The target was 2,3-bisphosphoglycerate-dependent phosphoglycerate mutase from Paenibacillus: MRTKLIFVRHAESTGPFVPELDRTRGLSERGQASLIRMGEMMGEVQIDHVVSSPYQRAMLTVQGLADARGLPVVCYDALRERQLHGSEYPLAGEEFHGAIQQSFEDKHFALPGGESFEEAQQRALPVIKQLLREHQGQTVVIGTHGNIMVMLLNAFDERYDYTFWRSTTMPDLYEAEFEGEQLMEVRRLWS

The starting design was an 84-residue minibinder: MTAYEKLRAEVGKDYSEYFDYIDGLIAEMGPEQAAEFEEALVRAIRKYGGDDPRDALASQEFQYDLVHAAKIYAAESEEERRRQ

A model of the two together, with the target as the first chain:
């Protein structure tokens, strides 16, 4: 009996991209418009549960899917984005992709005030395992973020790496099928 | 309208919080440096975004560069004022 986890990377958000304002950043007008297409594309897909990061951009991205099915959005703080750096570390834009790449190459790497790959994966993975245990044979939508999504998939299959992260868009949807905790297949639903 | 004001109007209210944050940094600059930075900012956004400046503003990497540049301009402007 297969469990389906649909990982949803939030739609295009606004700035500013600073740690102290990150929790409340919303969606851009283009991000909001893309949710119409997401709803149409997902129209008849069976969804039994909707969970999300509590960060506003993630909740906003999946809220329409939940509303259309009369489901609540249940938040898990552990599904929040990987924190790349702290508010006192002035990240330059040219460091952005390099820091993410280094995180996938050295899972202990962390910028000051940030999380390593290992730390972010370890805090979030228990929620994924709980969902698989509690919702066997069902379909769960998971509103989340780019880095943490790939780090979670990486726990089950190392092919989900930096190159994969670079290929994702905002929004994006990946349906992962599991037997127990065994990842069997991942397919991209967004196009 | 200035080029900066035209750009803000063009991209719309969704980016108001971003530009309000940038304005806070500009306020820390001297007037000459502020004018120079605003012109450079508009040029950078239009160059990076091409036909749509929102493509620049949606880029986290690009936004980090602009915030970083604004902080440098503010710091250099303060240093010049103290020397005079």
């Amino acid at each position: 009996m297969r469990t389906k986890l649909i990982f949803v990377r939030h739609a295009e958000s606004t700035g500013p991209f600073v740690p102290e304002l990150d929790r409340t950043r919303g969606l851009s007008e283009r991000g909001q418009a893309s949710l119409i297409r997401m709803g149409e594309m997902m129209g008849e897909v069976q969804i039994d549960h909707v969970v999300s990061s509590p960060y506003q951009r993630a909740m906003l991205t999946v809220q329409g899917l939940a509303d259309a099915r009369g489901l609540p959005v249940v938040c898990y703080d552990a599904l929040r984005e990987r924190q790349l750096h702290g508010s006192e570390y002035p990240l330059a834009g040219e460091e952005f992709h390099g820091a993410i790449q280094q995180s996938f190459e050295d899972k202990h790497f962390a910028l000051p005030g940030g999380e390593s790959f290992e730390e972010a994966q370890q805090r979030a993975l228990p929620v994924i395992k709980q969902l698989l245990r509690e919702h066997q044979g069902q379909t769960v939508v998971i509103g989340t973020h780019g880095n943490i999504m790939v780090m979670l998939l990486n726990a089950f299959d190392e092919r989900y790496d930096y190159t994969f992260w670079r290929s994702t868009t905002m929004p994006d949807l990946y349906e992962a099928e599991f037997e127990g905790e065994q990842l069997m297949e991942v397919r991209r639903l967004w196009s | 309208m200035t080029a900066y004001e035209k750009l803000r109007a063009e991209v719309g209210k969704d980016y108001s919080e971003y530009f309000d944050y940038i304005d806070g940094l500009i306020a820390e600059m001297g007037p000459e440096q502020a004018a120079e930075f605003e012109e450079a900012l508009v040029r950078a956004i239009r160059k990076y975004g091409g036909d749509d400046p929102r493509d620049a503003l949606a880029s986290q990497e690009f936004q980090y560069d602009l915030v970083h540049a604004a902080k440098i301009y503010a710091a250099e402007s303060e240093e010049e004022r103290r020397r005079q």

The site comprised a target loop from E12 to V18, a polar stretch at S28, E29 and R30, and a patch including H85, L91, G93 and F96. Binder helix 2 lay along the loop and reached E29, helix 4 faced E12 and R30, and helix 5 covered F17 and the patch around F96.

None of these binders was made or tested, so every structure and binding effect is a prediction. Each variant was compared with its parent, the best design up to that point.

## Variant 1: Y15L, Y21W, R54M, D55M

With Y15L, Y21W, R54M and D55M, the predicted bond with the target was weaker than in the parent. On binder helix 2, Y15 had rested against target T14, and Y21 against P16 and V18. On helix 4, R54 had sat beside the like charge of target R30, while D55 formed a salt bridge to it. The methionines removed both charges, probably giving up an attraction along with a repulsion. The variant could not be placed reliably on the target, and the parent was kept.

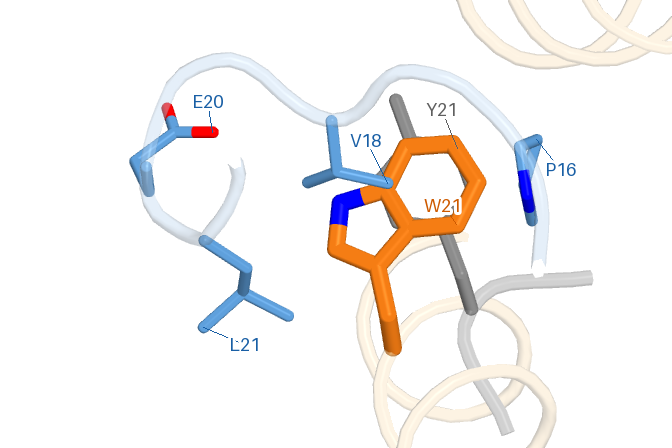
Y21W is shown near target P16, V18, E20 and L21, with the old side chain gray, the new one orange and target residues blue. Only one of the repeated predictions is pictured each time, with dashes for its possible hydrogen bonds; a bond that most other predictions lack is treated as absent in the text.

## Variant 2: Q60R

The thing to know about Q60R is that it weakened the modelled interaction. Q60, on binder helix 5, had lain against target F17 and F96. Arginine can stack on aromatic rings, but its length and charge may have been hard to accommodate here. No dependable arrangement emerged to confirm this, and glutamine stayed.

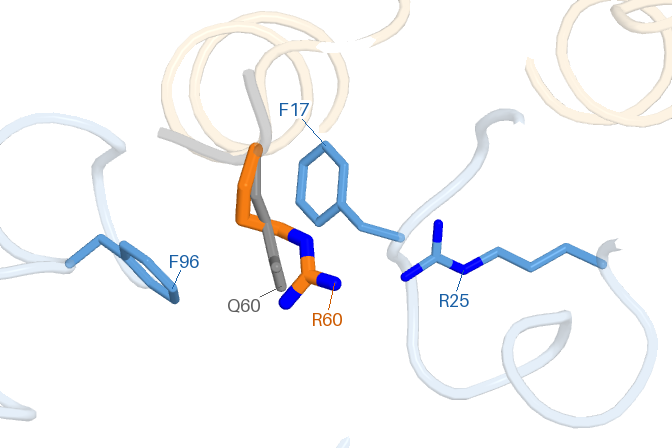
Q60R is shown with target F17, R25 and F96.

## Variant 3: Y15W

Our model estimated that Y15W boosted binding greatly. On binder helix 2, tyrosine had touched target T14, whereas tryptophan kept that contact and also reached S28. The broader indole ring probably filled more of the space between these two stretches of the target. As the only replacement, it accounted for the gain, and this variant became the parent.

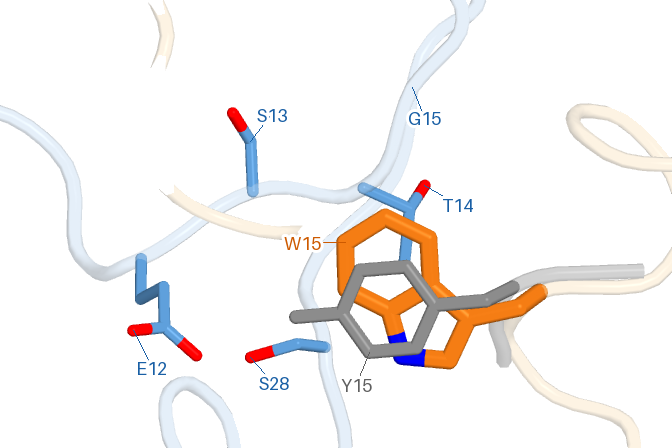
Y15W is shown with target E12, S13, T14, G15 and S28.

## Variant 4: E17D, A58F

The E17D and A58F variant lost much of its predicted affinity. E17 on binder helix 2 had only grazed target P16, while A58 on helix 4 sat against target E12. A phenyl ring may have been too bulky for the place a methyl group had occupied, although the new contacts were uncertain and neither replacement was tried alone. Both were dropped.

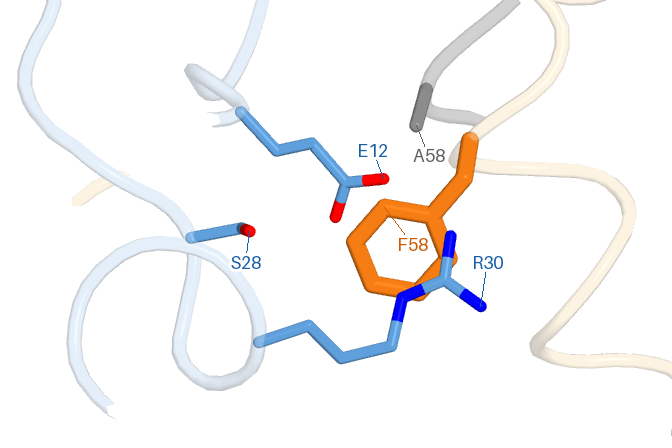
A58F is overlaid on the parent's pose beside target E12, S28 and R30.

## Variant 5: Y21F, D52G

According to the structural model, Y21F with D52G sharply decreased binding. In this parent, binder Y21 had met target P16, V18 and L21, and D52, in a binder loop, had paired with target R30. The replacements removed the tyrosine hydroxyl and the carboxylate needed for that salt bridge, and glycine may also have loosened the loop. No clear binding geometry was found, and the parent stood.

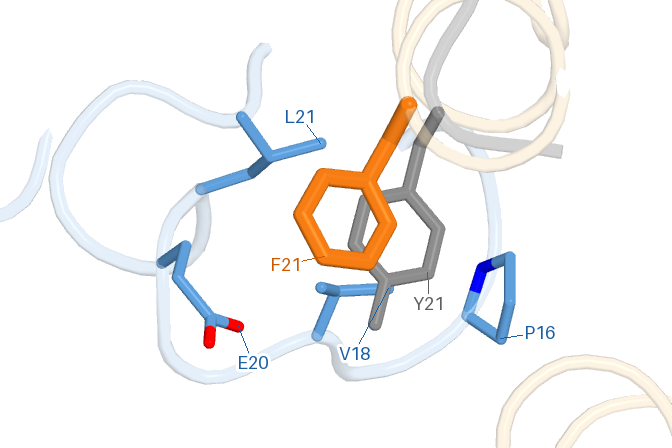
Y21F is shown with target P16, V18, E20 and L21.

## Variant 6: D55S, E61F

In the D55S and E61F variant, the computed bond with the target was far weaker than in the parent. Serine could not supply the charge that binder D55 had offered target R30. On helix 5, E61 had touched target G93 and hydrogen-bonded to H97, a bond that a phenylalanine side chain cannot make. Either loss could have mattered, but the variant's placement was unresolved. It was set aside.

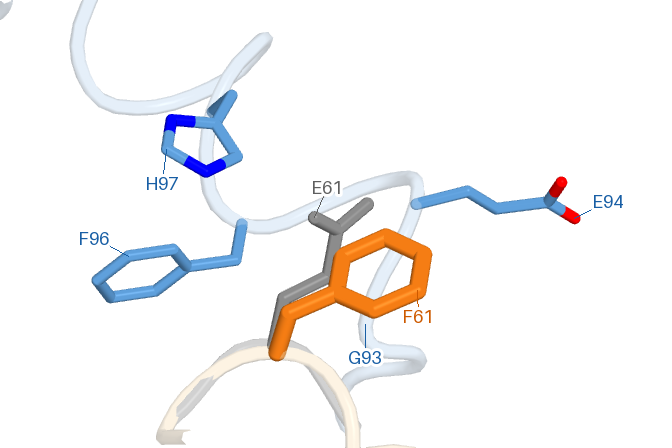
E61F is shown with target G93, E94, F96 and H97.

## Variant 7: A58M, Q60N

The main point about A58M with Q60N is that the pair greatly weakened the predicted interaction. Methionine added length where binder A58 had met target E12, and asparagine shortened the side chain that had reached target F17 and F96. Crowding at one position or lost reach at the other was plausible, though there was no trustworthy structure to show either. Neither replacement was kept.

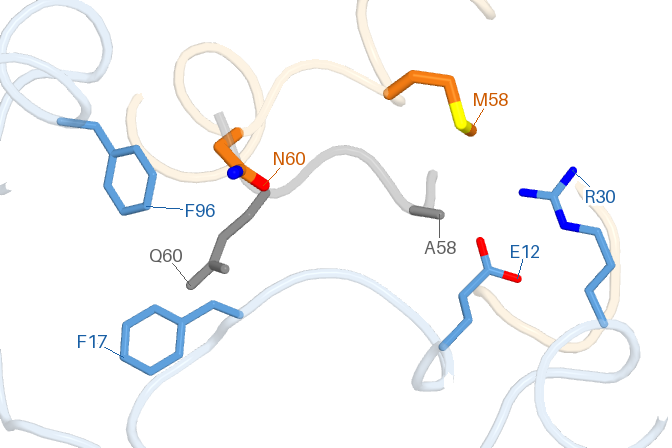
Q60N and A58M are shown with target E12, F17, R30 and F96.

## Variant 8: Y21L, Y64V

Our model estimated that Y21L and Y64V together diminished binding severely. Binder Y21 had covered target P16, V18 and L21. Y64, on helix 5, had nestled against target H85, L91 and F96 and hydrogen-bonded to H85. Neither smaller side chain held a lasting contact. Binder Y18 also lost its contact with target G15, and binder D55 came near the like charge of target E12. The rings apparently provided reach and surface that these aliphatic residues lacked, and both tyrosines were retained.

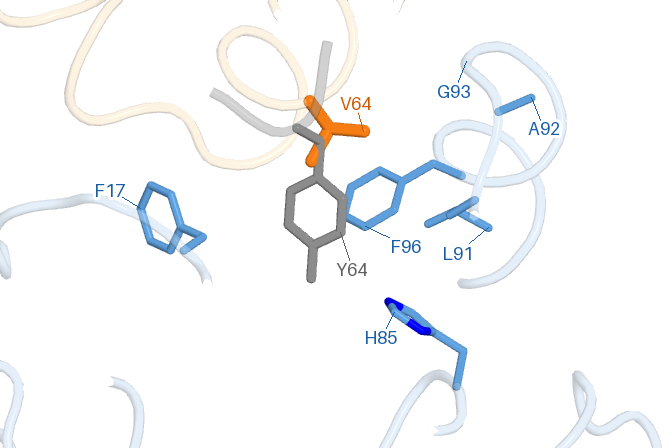
Y64V is shown with target F17, H85, L91, A92, G93 and F96.

## Variant 9: Q63N, Y64R

The Q63N and Y64R variant suffered a large loss of predicted affinity. On binder helix 5, Q63 had leaned on target F17, and the shorter asparagine may have fallen short of it. Arginine put a flexible, charged chain where Y64 had fitted the largely nonpolar surface of target H85, L91 and F96. The binder's new position was uncertain, and the parent remained.

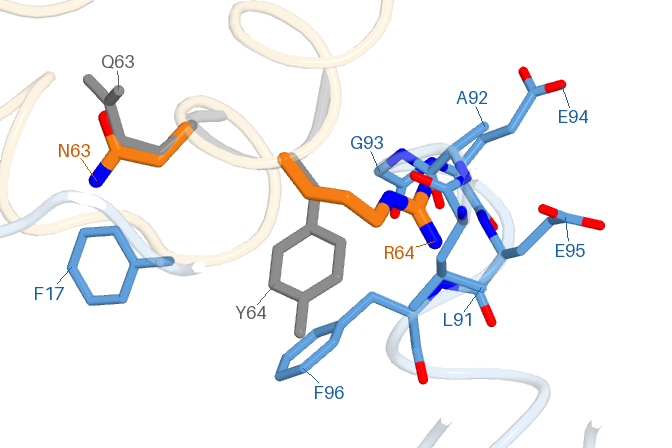
Y64R and Q63N are overlaid on the parent's pose near target F17 and L91 through F96.

## Variant 10: D14L, Y18R, Y64F, D65N

According to the structural model, D14L, Y18R, Y64F and D65N decreased binding by a wide margin. Binder D14, Y64 and D65 had hydrogen-bonded to the target's E29 backbone, H85 and G93 backbone, respectively, while Y18 lay over target G15 and P16. Leucine and phenylalanine lack side-chain hydrogen-bonding groups, and arginine replaced a packing ring with a charge. With no settled geometry, the loss could not be assigned among them. None was carried forward.

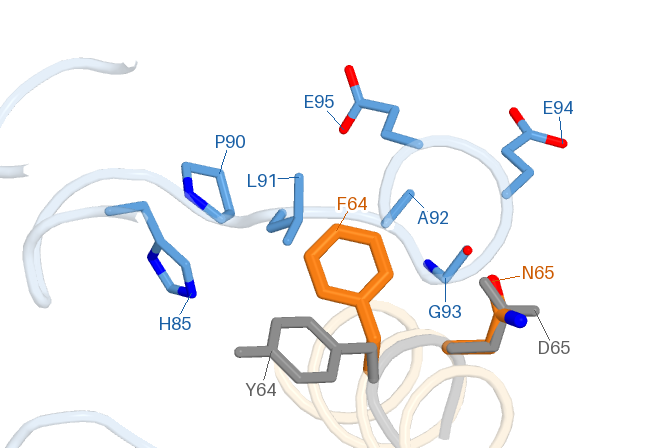
Y64F and D65N are overlaid on the parent's pose near target H85 and P90 through E95.

## Variant 11: E17G, Y48K, A58V, H68Y

With E17G, Y48K, A58V and H68Y, the predicted bond with the target was stronger than in the parent. On binder helix 5, H68 had touched target P90 in the parent, and Y68 reached both P90 and A92. V58 kept the contact with target E12 using a slightly larger side chain. Binder position 17 still only brushed target P16, and position 48 on helix 3 had no stable contact before or after.

Elsewhere, binder D14 traded packing against target E29 for a hydrogen bond to Q32. Target R30 lost its salt bridge to binder D52 but also its closeness to the charge of R54. Added packing or reduced repulsion may have helped, though no replacement was isolated. All four entered the new parent.

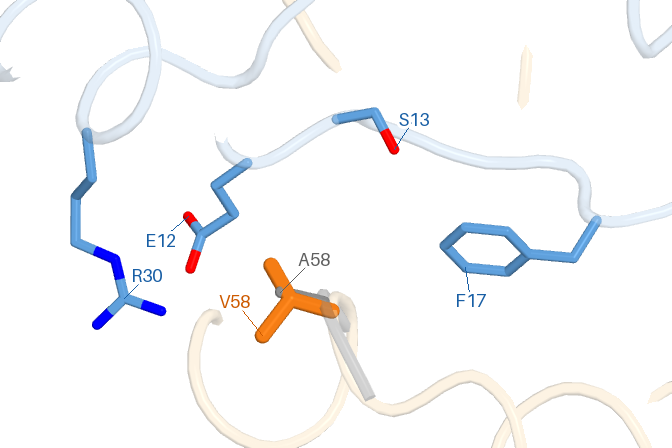
A58V is shown with target E12, S13, F17 and R30.

## Variant 12: Y21G, D55E, V58H, D65E

The thing to know about Y21G, D55E, V58H and D65E is that together they greatly weakened the computed interaction. Glycine removed the binder ring that had covered target P16, V18 and L21, and histidine added bulk beside target E12. The glutamates kept their predecessors' charge but may have overshot target R30 and the G93 backbone. No reliable complex was available to separate these effects, and the parent was unchanged.

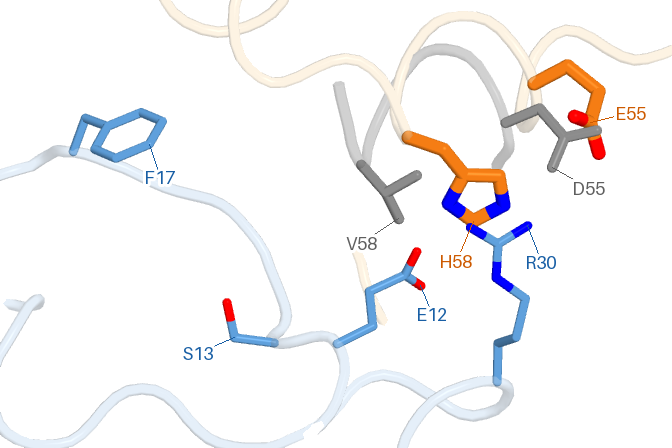
V58H and D55E are shown with target E12, S13, F17 and R30.

## Variant 13: V11A, Q63H

Our model estimated that V11A with Q63H boosted binding. Binder H63 preserved glutamine's packing against target F17 and added a hydrogen bond to its backbone. Position 11, on binder helix 1, made no persistent target contact in either form.

Binder Y18 also gained contact with F17, D14 again rested on target E29, and D52 recovered its salt bridge to target R30. In exchange, binder D14, Y21 and R54 lost their links to target Q32, L21 and E29, respectively. The histidine's new bond was a plausible source of the gain, but an indirect effect of V11A could not be excluded. The variant became the parent.

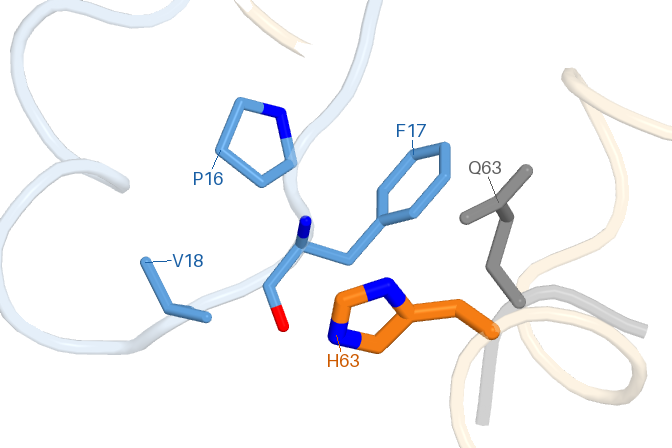
Q63H is shown with target P16, F17 and V18.

## Variant 14: Y18F, L25I

The Y18F and L25I variant lost predicted affinity. Binder Y18 had lain across target G15, P16 and F17, whereas F18 only skimmed G15 and P16. Position 25, also on helix 2, did not engage the target steadily in either design. Binder W15 gained contacts with target G15 and F17, and D14 with target T14, but D52 and R54 lost theirs with target R30. The tyrosine hydroxyl may have helped seat the ring, although L25I could also have shifted the helix. The parent was kept.

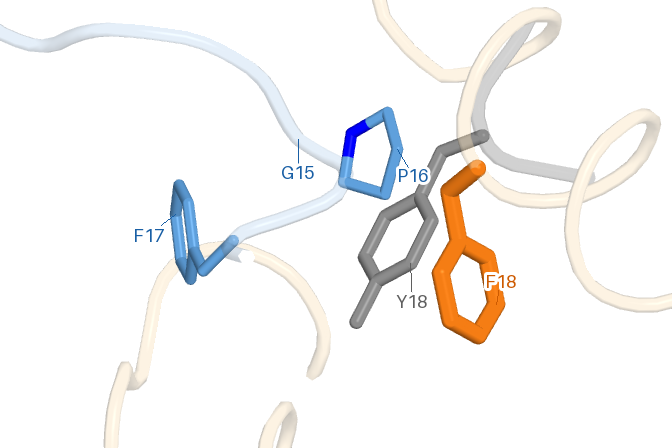
Y18F is shown with target G15, P16 and F17.

## Variant 15: Y18R, R54Q

According to the structural model, Y18R with R54Q decreased binding steeply. Arginine removed the binder's aromatic face from target G15, P16 and F17, a surface that suits flat rings. Glutamine removed a like charge near target R30, but R54 had also packed against that residue. Any electrostatic relief was apparently outweighed, though the new contacts could not be established. Both replacements were discarded.

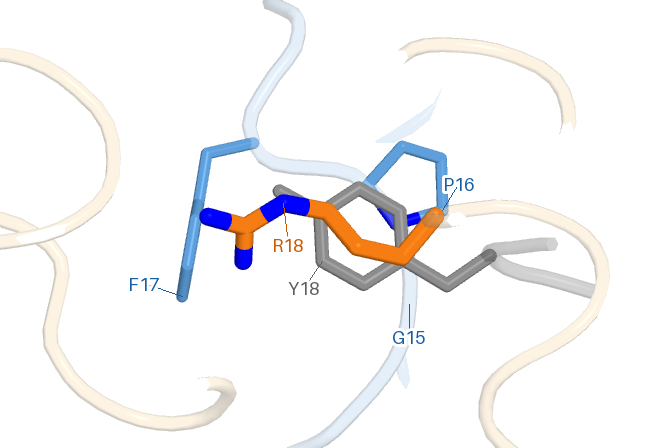
Y18R is shown with target G15, P16 and F17.

## Variant 16: D14Q, Y18F, L57F, Y64W

With D14Q, Y18F, L57F and Y64W, the modelled bond with the target was far weaker than in the parent. Binder D14 had bonded to the target E29 backbone, Y18 had covered target G15 through F17, and L57 on helix 4 had lightly touched F17. Tryptophan at 64 stayed aromatic but changed the ring size and polar group offered to target H85, L91 and F96. The binder's placement was too uncertain to identify a cause, and the parent stayed.

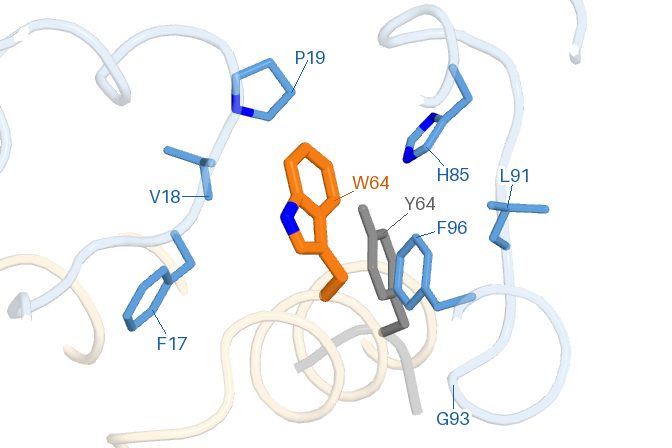
Y64W is shown with target F17, V18, P19, H85, L91, G93 and F96.

## Variant 17: Y18H, L57V, V58L, E61Q

The main point about Y18H, L57V, V58L and E61Q is that they severely weakened the predicted interaction. Histidine offered target G15 through F17 a smaller, more polar ring. The helix 4 replacements reshaped the binder near target F17 and E12, and glutamine neutralized E61, which had lain against target G93 and F96. Poorer packing was possible, but no convincing bound arrangement emerged. None of the four was retained.

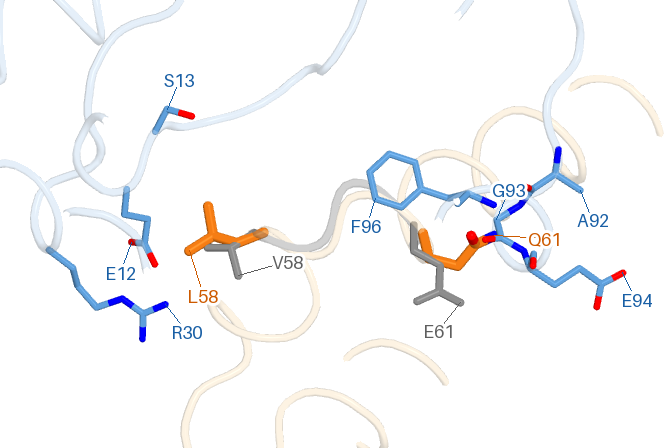
E61Q and V58L are overlaid on the parent's pose near target E12, R30, G93 and F96.

## Variant 18: Y18R, Y21Q

Our model estimated that Y18R with Y21Q diminished binding greatly. These tyrosines, a turn apart on binder helix 2, had together covered the target loop from G15 to V18, both touching P16. Flexible polar chains probably replaced that surface poorly, although their positions could not be determined. The parent was kept.

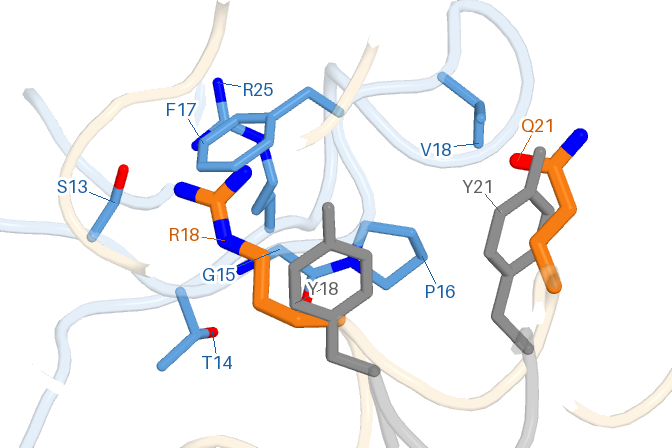
Y18R and Y21Q are overlaid on the parent's pose near target S13 through V18 and R25.

## The best design and what the predictions favored

Variant 13 was the best overall, with far better predicted binding than the start and a confidently modelled interface. It carried V11A, Y15W, E17G, Y48K, A58V, Q63H and H68Y.

Its sequence was: MTAYEKLRAEAGKDWSGYFDYIDGLIAEMGPEQAAEFEEALVRAIRKKGGDDPRDALVSQEFHYDLVYAAKIYAAESEEERRRQ

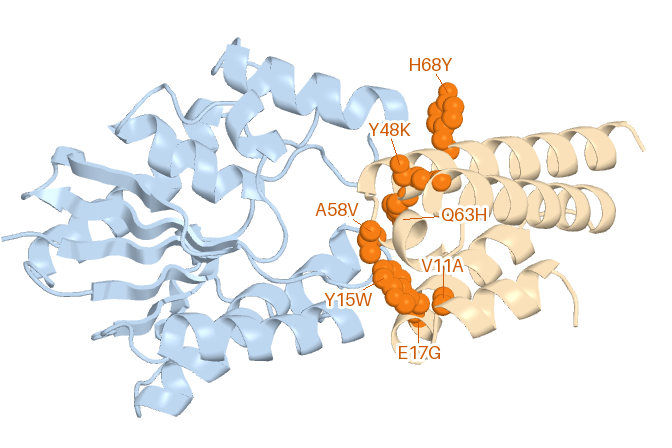
The final complex is shown with the target pale blue, the binder pale orange and side chains that differ from the start as orange spheres.

The predictions favored an aromatic face on binder helix 2, with W15 spanning target T14 and S28, and Y18 and Y21 covering the loop around P16. Y15W was the only gain traced to a single replacement. On helix 5, they favored Q60 against target F17 and F96, H63 bonded to the F17 backbone, and Y64 packed among H85, L91 and F96 with a hydrogen bond to H85.

The best model also kept binder aspartates at 52 and 55 for target R30, aspartates at 14 and 65 for the target backbone, and E61 against target G93 and F96. A small side chain, alanine or valine, appeared to suit binder position 58 beside target E12.

The predictions argued directly against arginine at binder position 60. They also disfavored bulky residues at 58, replacing the tyrosines at 18, 21 or 64, and removing the acids facing R30, although those cautions came only from variants with several replacements.